# Substitutions in a minibinder for a Gemella PTS subunit IIA

The target, PTS sugar transporter subunit IIA from an unclassified Gemella (possibly one domain of it): MIVDILKVNKTENIEGVYREVADYLHTNKILADKCVFFEELKHREELGSIKIYDDVYLPHILSENILKNIILRVDGYREKVLFILIGNADEEVRSKIFRIITKLLDRNFIEELFRYSKQEFEEKIKII

The starting binder, a helical design of 88 residues: ELVDFFRELKEALRRLARGGGSPEERLAYFLFLFFLNLFFDDFEEYAKENPDDYKELEELLKDYREGRISPEEFLRRLFRIFLRVLRQ

Computed backbone of the complex, before any changes:
Amino acid sequence: MIVDILKVNKTENIEGVYREVADYLHTNKILADKCVFFEELKHREELGSIKIYDDVYLPHILSENILKNIILRVDGYREKVLFILIGNADEEVRSKIFRIITKLLDRNFIEELFRYSKQEFEEKIKII
Amino acid sequence: ELVDFFRELKEALRRLARGGGSPEERLAYFLFLFFLNLFFDDFEEYAKENPDDYKELEELLKDYREGRISPEEFLRRLFRIFLRVLRQ
């Protein structure tokens, strides 16, 4: 499972963040099809909000369109954004995702994740 | 039967996610649904081998539907059950 950070530039809304993320993921062969990715995000948002604590977005997708499992923190946007993207989940991945999800329900944990340096963030997620 | 129970659990979480609390609680329910979709086939097999866990889930869902426990307590108990499942 990949743990990474993407810094976005001059992005005024969440849709702009999605576009920069999709470009990044597609270029790095993590995402098969950008249009499918946008459709899956829209579908998830139609079911209900992905926003927590007024300032945190937690977009999450389980799909064959995700070629490599990734947790991606976005820097440079005015609000906190953390993607959880899963294509193929074996038992180890399922266990890791469950532990992460339970911790994400704690506002203090989210705030710590976004204060970490890149190295600290990657190490913290990997050891959970 | 287990498929019916699991379907009922997912439907209850969807109802909670759509109308049953603060925006934070609703997103927590959607994250939990995301996890259940990762785990569905393994959970059914696990429940066959661990009937006490299955019974605990049934009682928990009943308690929540009948208003005996809060959404927060429902989530905490669900997390404890799934933590046991993940430890195998």

The target site combines helical residues (including Arg44, Leu47, Arg94, Ile97, Phe98, Ile101 and Leu105), strand residues (His60, Ile61, Leu62, Ile84, Ile86) and loops (including Ile52, Tyr53 and Leu58). All structures and binding outcomes here are computed predictions, not measurements.

Substitutions are always in the binder. Each mutant is made from, and compared with, the best design so far, called the parent.

## Leu33 to Gln

Leu33 lies in helix 2, with unknown contacts because the starting design has no reliable placement on the target. Hypothetically, would Gln make binding worse or better?

Worse, by prediction, so the starting design stays. The mutant's placement is also uncertain, leaving no contacts to explain the result.

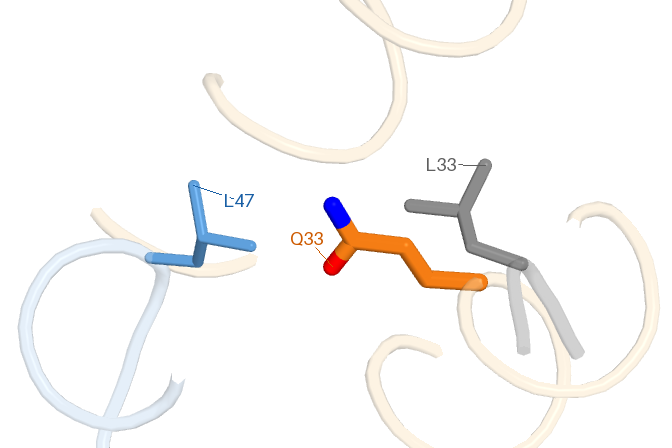
Leu33 to Gln near target Leu47, with the old side chain gray, the new one orange and target residues blue. Only one of the repeated predictions is pictured each time, with dashes for its possible hydrogen bonds; only those that persist from model to model count as bonds in the text.

## Phe30 to Trp

Phe30, also in helix 2, likewise has no dependable contacts. What is your best estimate: does Trp strengthen, weaken or preserve binding?

It strengthens it, by this estimate, and becomes part of the parent. The binder now has a credible placement, with Trp30 against target Arg44 and Leu47. The larger ring probably offers more surface to these side chains.

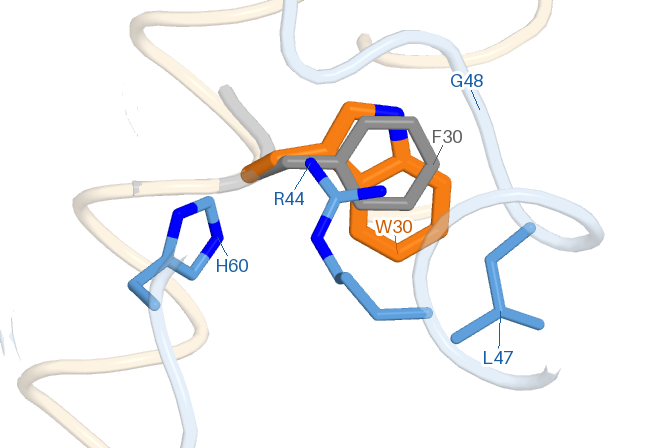
Phe30 to Trp with target Arg44, Leu47, Gly48 and His60.

## Ala17 to Val

Ala17, in helix 1, makes no consistent target contact. Is the Val mutant a weaker or stronger predicted partner?

Much weaker, it appears, and it is dropped. The placement becomes uncertain. Branched valine may crowd the binder's own fold or strain the helix.

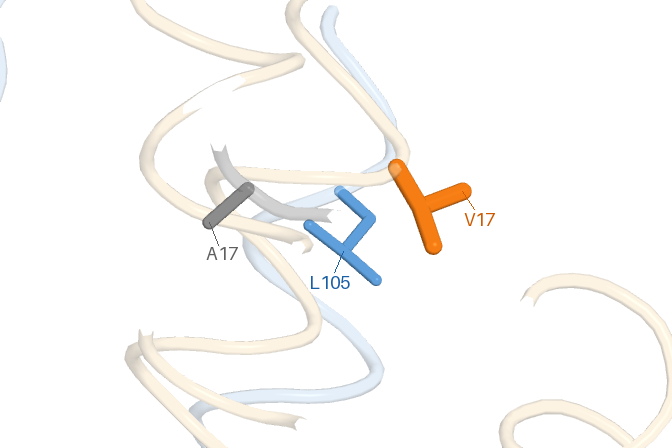
Ala17 to Val, overlaid on the parent's pose, with target Leu105.

## Leu31 to Ala

Leu31, in helix 2, rests against target His60 and Ile101. Can you tell whether Ala improves or worsens modeled binding?

It worsens it greatly, so Leu31 stays. No reliable arrangement remains, probably because a methyl group cannot fill the space leucine occupies between target strand and helix.

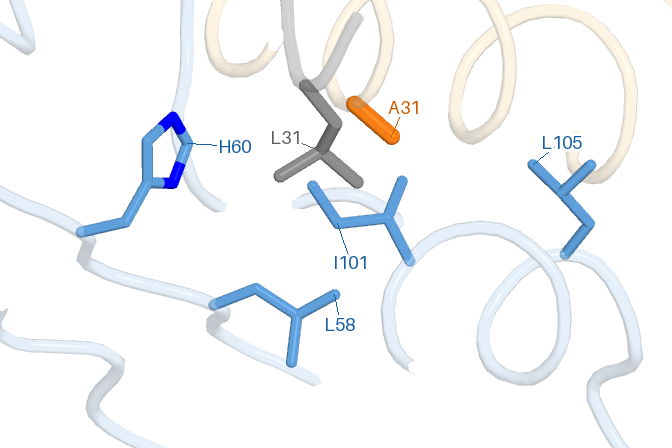
Leu31 to Ala with target Leu58, His60, Ile101 and Leu105.

## Glu24 to Lys, Phe34 to Tyr, Phe79 to Trp and Leu86 to Met

In helix 2, Glu24 touches target Ile52 and Tyr53, while Phe34 nestles among His60, Ile61, Leu62, Ile84, Ile86 and Ile97. In helix 4, Phe79 meets target Phe98, Thr102 and Leu105, and Leu86 meets Ser95 and Phe98. Is this mutant predicted to outperform the parent?

No, it falls far short and is discarded. Its placement is unresolved. Burying tyrosine's hydroxyl in a largely nonpolar pocket could be costly, but no single substitution can be blamed.

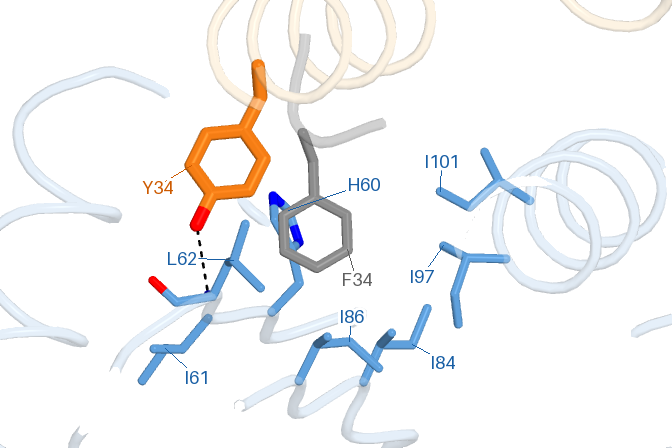
Phe34 to Tyr with target His60, Ile61, Leu62, Ile84, Ile86, Ile97 and Ile101.

## Phe32 to Arg

Phe32, in helix 2, touches target Phe98. Say we put Arg there: would you expect a gain, a loss or no real change?

A predicted loss, so Phe32 stays. The model no longer places the binder reliably. A charged, flexible chain may be a poor replacement for the ring's nonpolar packing.

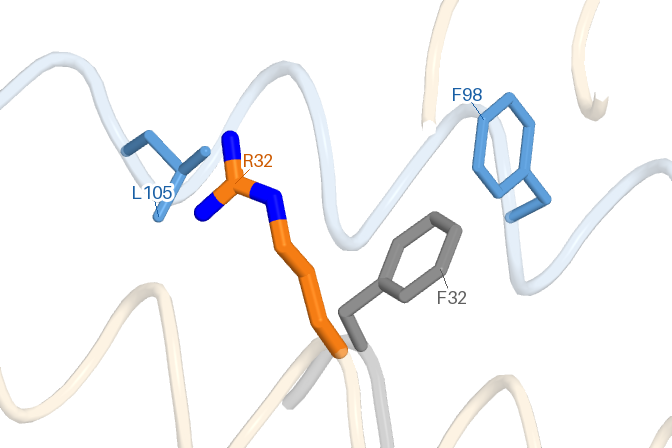
Phe32 to Arg with target Phe98 and Leu105.

## Phe34 to Tyr, Asn37 to Asp, Asp42 to Glu and Leu83 to Met

Phe34 fills its pocket, Asn37 grazes target Leu62, Asp42 forms a salt bridge with target Arg94, and Leu83 touches target Phe98. Would these substitutions make predicted binding worse or better?

Far worse, and none is kept. The placement is again uncertain. Tyr34 is shared with the earlier combination, making it suspect, though it is not tested alone.

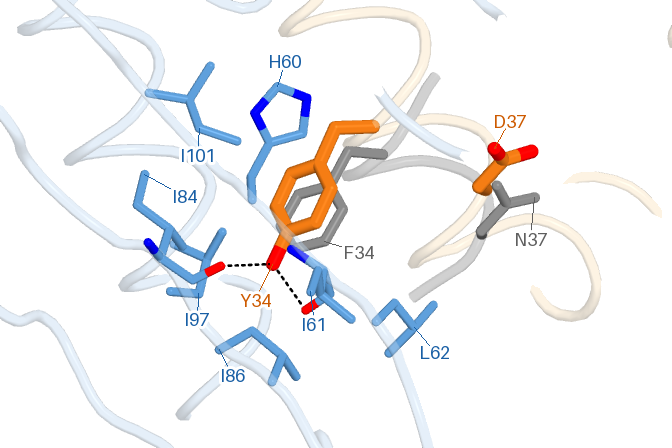
Phe34 to Tyr and Asn37 to Asp, with target residues including His60, Leu62, Ile84 and Ile86.

## Gly20 to Glu, Leu38 to Val, Phe39 to Val and Leu83 to Glu

Gly20 sits in a loop without lasting target contact. In helix 2, Leu38 touches target Leu62, Ile86, Arg94 and Ile97, and Phe39 touches Arg94. Leu83 lies against target Phe98. Do you estimate that this set strengthens, weakens or preserves binding?

It strengthens it, by this estimate, and all four carry forward. Val38 retains Leu62 and Ile86, Val39 retains Arg94, Glu83 retains Phe98, and Glu20 stays clear of the target. Binder Phe32 loses its contact with Phe98. These contacts do not explain the gain, and the credit cannot be divided.

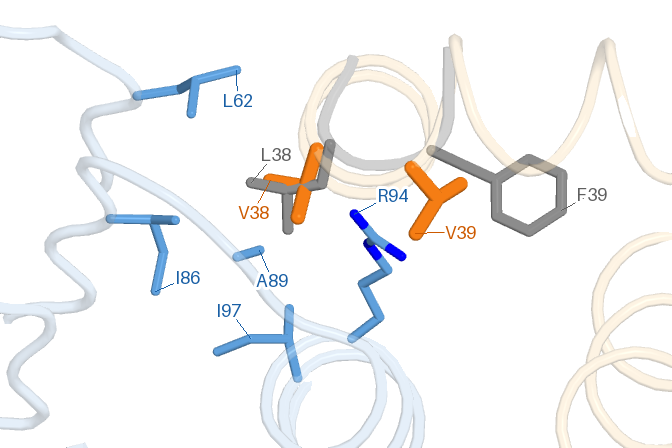
Leu38 to Val and Phe39 to Val with target Leu62, Ile86, Ala89, Arg94 and Ile97.

## Phe35 to Met

Phe35, in helix 2, lies against target Phe98 and Ile101. Is the Met mutant a weaker or stronger partner in the model?

Weaker, it appears, so Phe35 stays. Met35 reaches the same residues, and binder Phe34 picks up Ile101. A rigid ring probably fits beside Phe98 better than a flexible chain does.

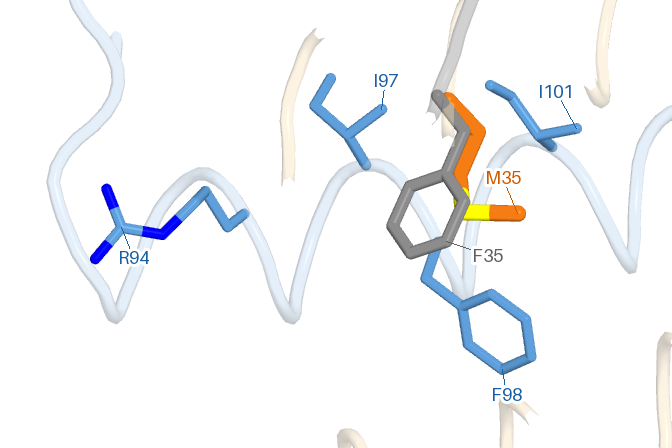
Phe35 to Met with target Arg94, Ile97, Phe98 and Ile101.

## Glu24 to Ala

Glu24 touches target loop residues Ile52 and Tyr53. Does Ala improve or worsen predicted binding?

Neither; it looks neutral, and the parent stands. Ala24 keeps only Ile52, while binder Phe32 gains target Phe98 and Phe35 gains Ile97. The glutamate's charge and length seem dispensable.

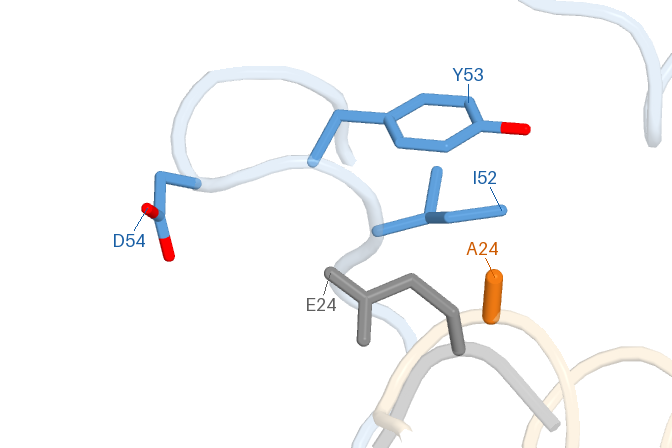
Glu24 to Ala with target Ile52, Tyr53 and Asp54.

## Ala28 to Ile

Ala28, in helix 2, touches target Leu105. Is the Ile mutant expected to outperform the parent?

No, they are predicted to perform alike, so Ala28 stays. Ile28 still meets Leu105, while binder Phe32 gains target Phe98 and Phe79 loses Thr102. Extra bulk apparently fits without adding benefit.

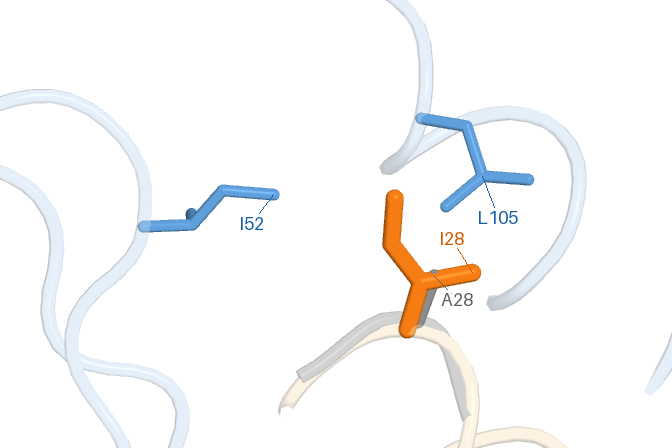
Ala28 to Ile with target Ile52 and Leu105.

## Glu83 to Leu

Glu83, in helix 4, rests on target Phe98. Say we restore Leu: a gain, a loss or no real change in modeled binding?

A loss, so Glu83 stays. Leu83 only brushes Phe98, although binder Phe34 gains target Ile101. Glutamate may lay its methylene groups against the ring while keeping its charge in water.

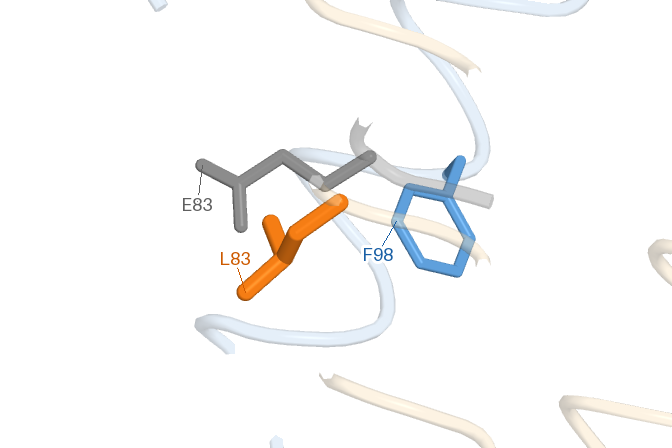
Glu83 to Leu with target Phe98.

## Leu27 to Val, Phe34 to Val, Phe35 to Leu and Phe79 to Ile

Leu27, in helix 2, touches target Ile50, Ile52 and Leu58, and Phe34 occupies its pocket. Phe35 and Phe79 both meet target Phe98 and Ile101, with Phe79 also reaching Thr102 and Leu105. Hypothetically, would these substitutions make binding worse or better?

Far worse, by prediction, and the set is discarded. No dependable placement survives. Every side chain shrinks, so together they probably leave gaps across the interface.

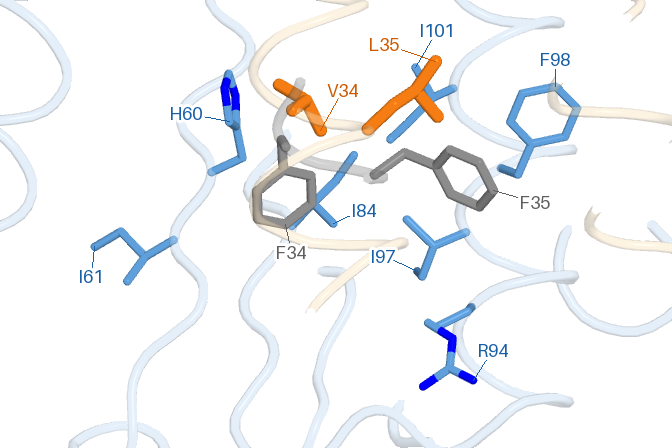
Phe34 to Val and Phe35 to Leu, with target residues including His60, Ile84, Ile97, Phe98 and Ile101.

## Phe40 to Arg

Phe40, in helix 2, has no regular target contact. By your estimate, does Arg strengthen, weaken or preserve binding?

It strengthens predicted binding, and this mutant becomes the parent. Arg40 also stays off the target, so contacts offer no explanation. A charge may suit this position if it faces water.

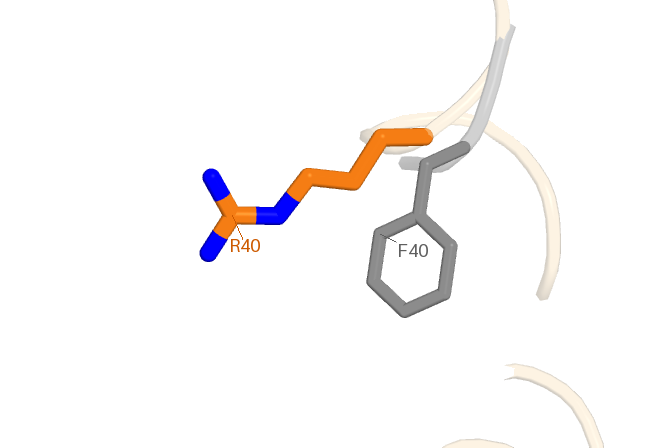
Phe40 to Arg, with no target residue near enough to draw.

## Glu24 to Asp, Val38 to Leu, Phe82 to Val and Glu83 to Asp

Glu24 touches target Ile52 and Tyr53, and Val38 touches Leu62. Phe82 and Glu83, in helix 4, both meet target Phe98. Is this mutant a weaker or stronger predicted partner?

Much weaker, it appears, and it is dropped. Its placement is uncertain. Shorter side chains around Phe98, or aspartate's poor fit to helices, could contribute, but the effects cannot be separated.

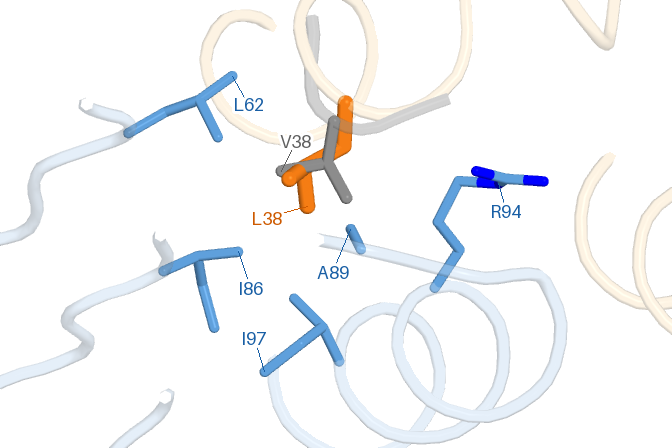
Val38 to Leu with target Leu62, Ile86, Ala89, Arg94 and Ile97.

## Asn37 to Glu

Asn37, in helix 2, only grazes target Leu62. Can you tell whether Glu improves or worsens computed binding?

It improves it, and Glu37 carries forward. Contact with Leu62 remains marginal, so the benefit may come from glutamate's greater preference for helices.

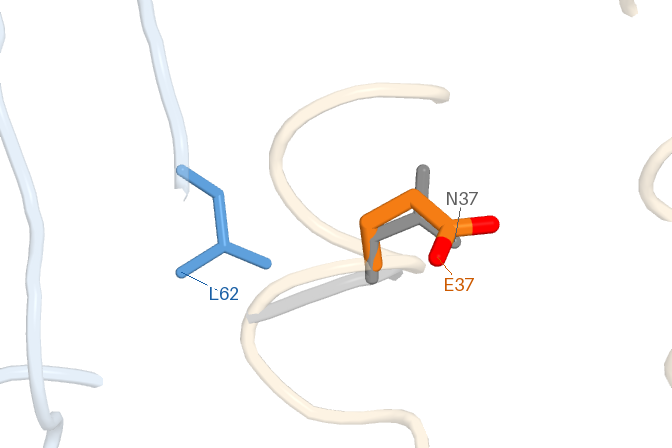
Asn37 to Glu with target Leu62.

## Phe34 to Val

Phe34 contacts target His60, Ile61, Leu62, Ile84, Ile86 and Ile97. With Val as the only substitution, does the mutant outperform the parent in the model?

No, it underperforms by a wide margin, so Phe34 stays. Val34 reaches only His60. Binder Phe35 loses target Ile101 and Asp42 loses its packing against Arg94, while Phe32 gains Phe98 and Glu37 settles against Leu62. Valine is probably too short to fill the pocket.

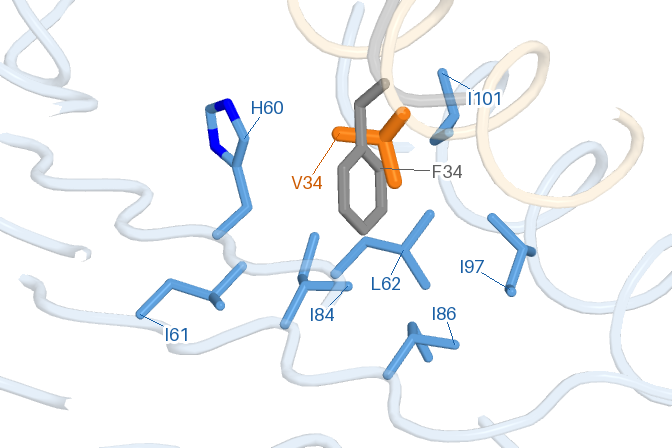
Phe34 to Val with target His60, Ile61, Leu62, Ile84, Ile86, Ile97 and Ile101.

## Phe32 to Val

In this parent, Phe32 lightly brushes target Phe98 and Ile101. Say we put Val there: a gain, a loss or no real change?

A large predicted loss, so Phe32 stays. Val32 has no sustained target contact. Binder Phe34 loses target Ile97 and Phe79 loses Thr102, though Leu86 gains Ser95. Since Arg also fares worse here, the ring may brace the binder's helices and position its neighbors.

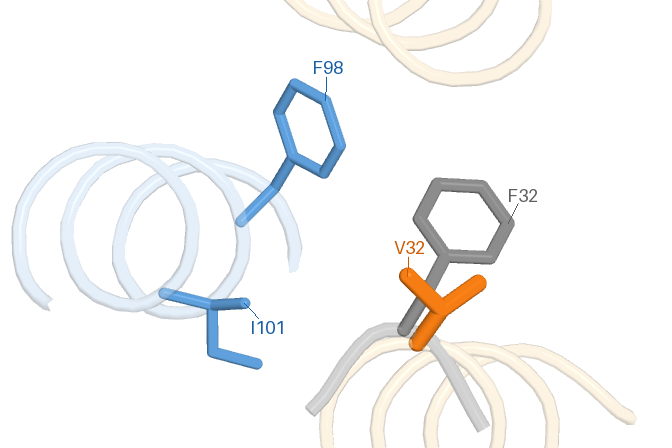
Phe32 to Val with target Phe98 and Ile101.

## Leu75 to Ile

Leu75, in helix 4, makes no persistent target contact. Hypothetically, would Ile make binding worse or better?

Better, by prediction, and it is kept. Ile75 stays off the target too. However, binder Arg18 gains a hydrogen bond to the backbone of target Leu47, Pro23 meets Tyr53, and Leu27 trades Leu58 for Leu105, while Leu31 loses His60. Repacking within the binder may shift how it sits.

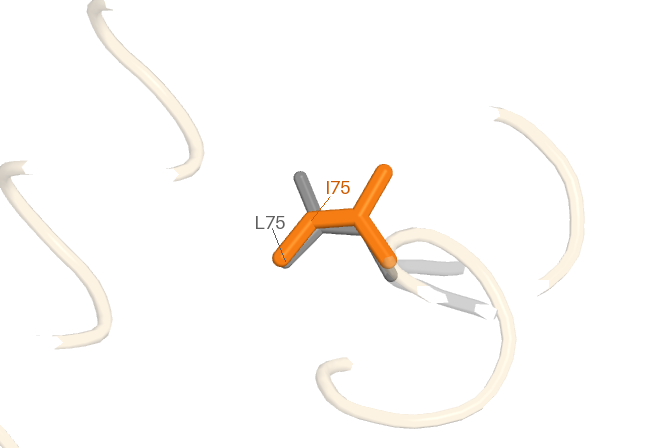
Leu75 to Ile, with no target residue near enough to draw.

## The best design and what the target favors

The best design overall is this last mutant: ELVDFFRELKEALRRLARGEGSPEERLAYWLFLFFLEVVRDDFEEYAKENPDDYKELEELLKDYREGRISPEEFIRRLFRIFERVLRQ

It carries Glu20, Trp30, Glu37, Val38, Val39, Arg40, Ile75 and Glu83. Its predicted binding is far better than the starting design's, and its interface is modeled with confidence.

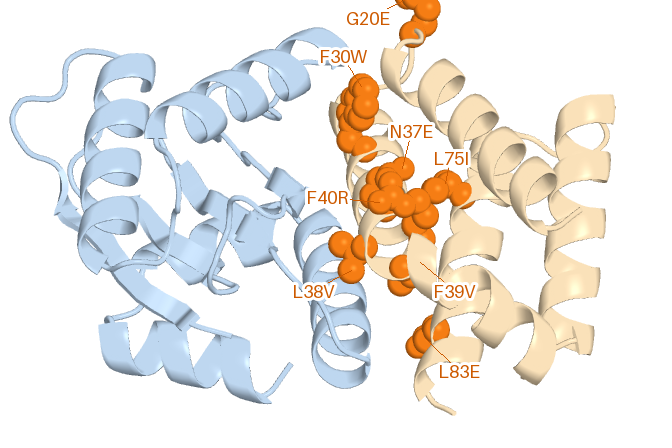
The final complex, with the target pale blue, the binder pale orange and side chains that differ from the start as orange spheres.

The predictions favor a largely nonpolar face on binder helix 2. They support Phe34 in the pocket along the target's strands, Leu31 against target Leu58 and Ile101, Phe35 against Phe98 and Ile101, and Trp30 beside Arg44, Leu47 and Gly48. Binder Phe32 is also favored despite its marginal contact.

Binder Phe79, Phe82, Glu83 and Leu86 surround target Phe98, and Glu beats Leu at position 83. Binder Leu27 covers target Ile52 and Leu105, while Val38, Val39 and the salt-bridging Asp42 meet Arg94. Of these, only position 83 is tested alone.

At the margins, the models favor charged side chains at binder positions 37 and 40, prefer Ile at 75, and tolerate Ala24 or Ile28. They argue against shrinking Leu31 or Phe34, replacing the rings at 32 or 35, enlarging Ala17 to Val and, less certainly, putting Gln at 33 or Tyr at 34.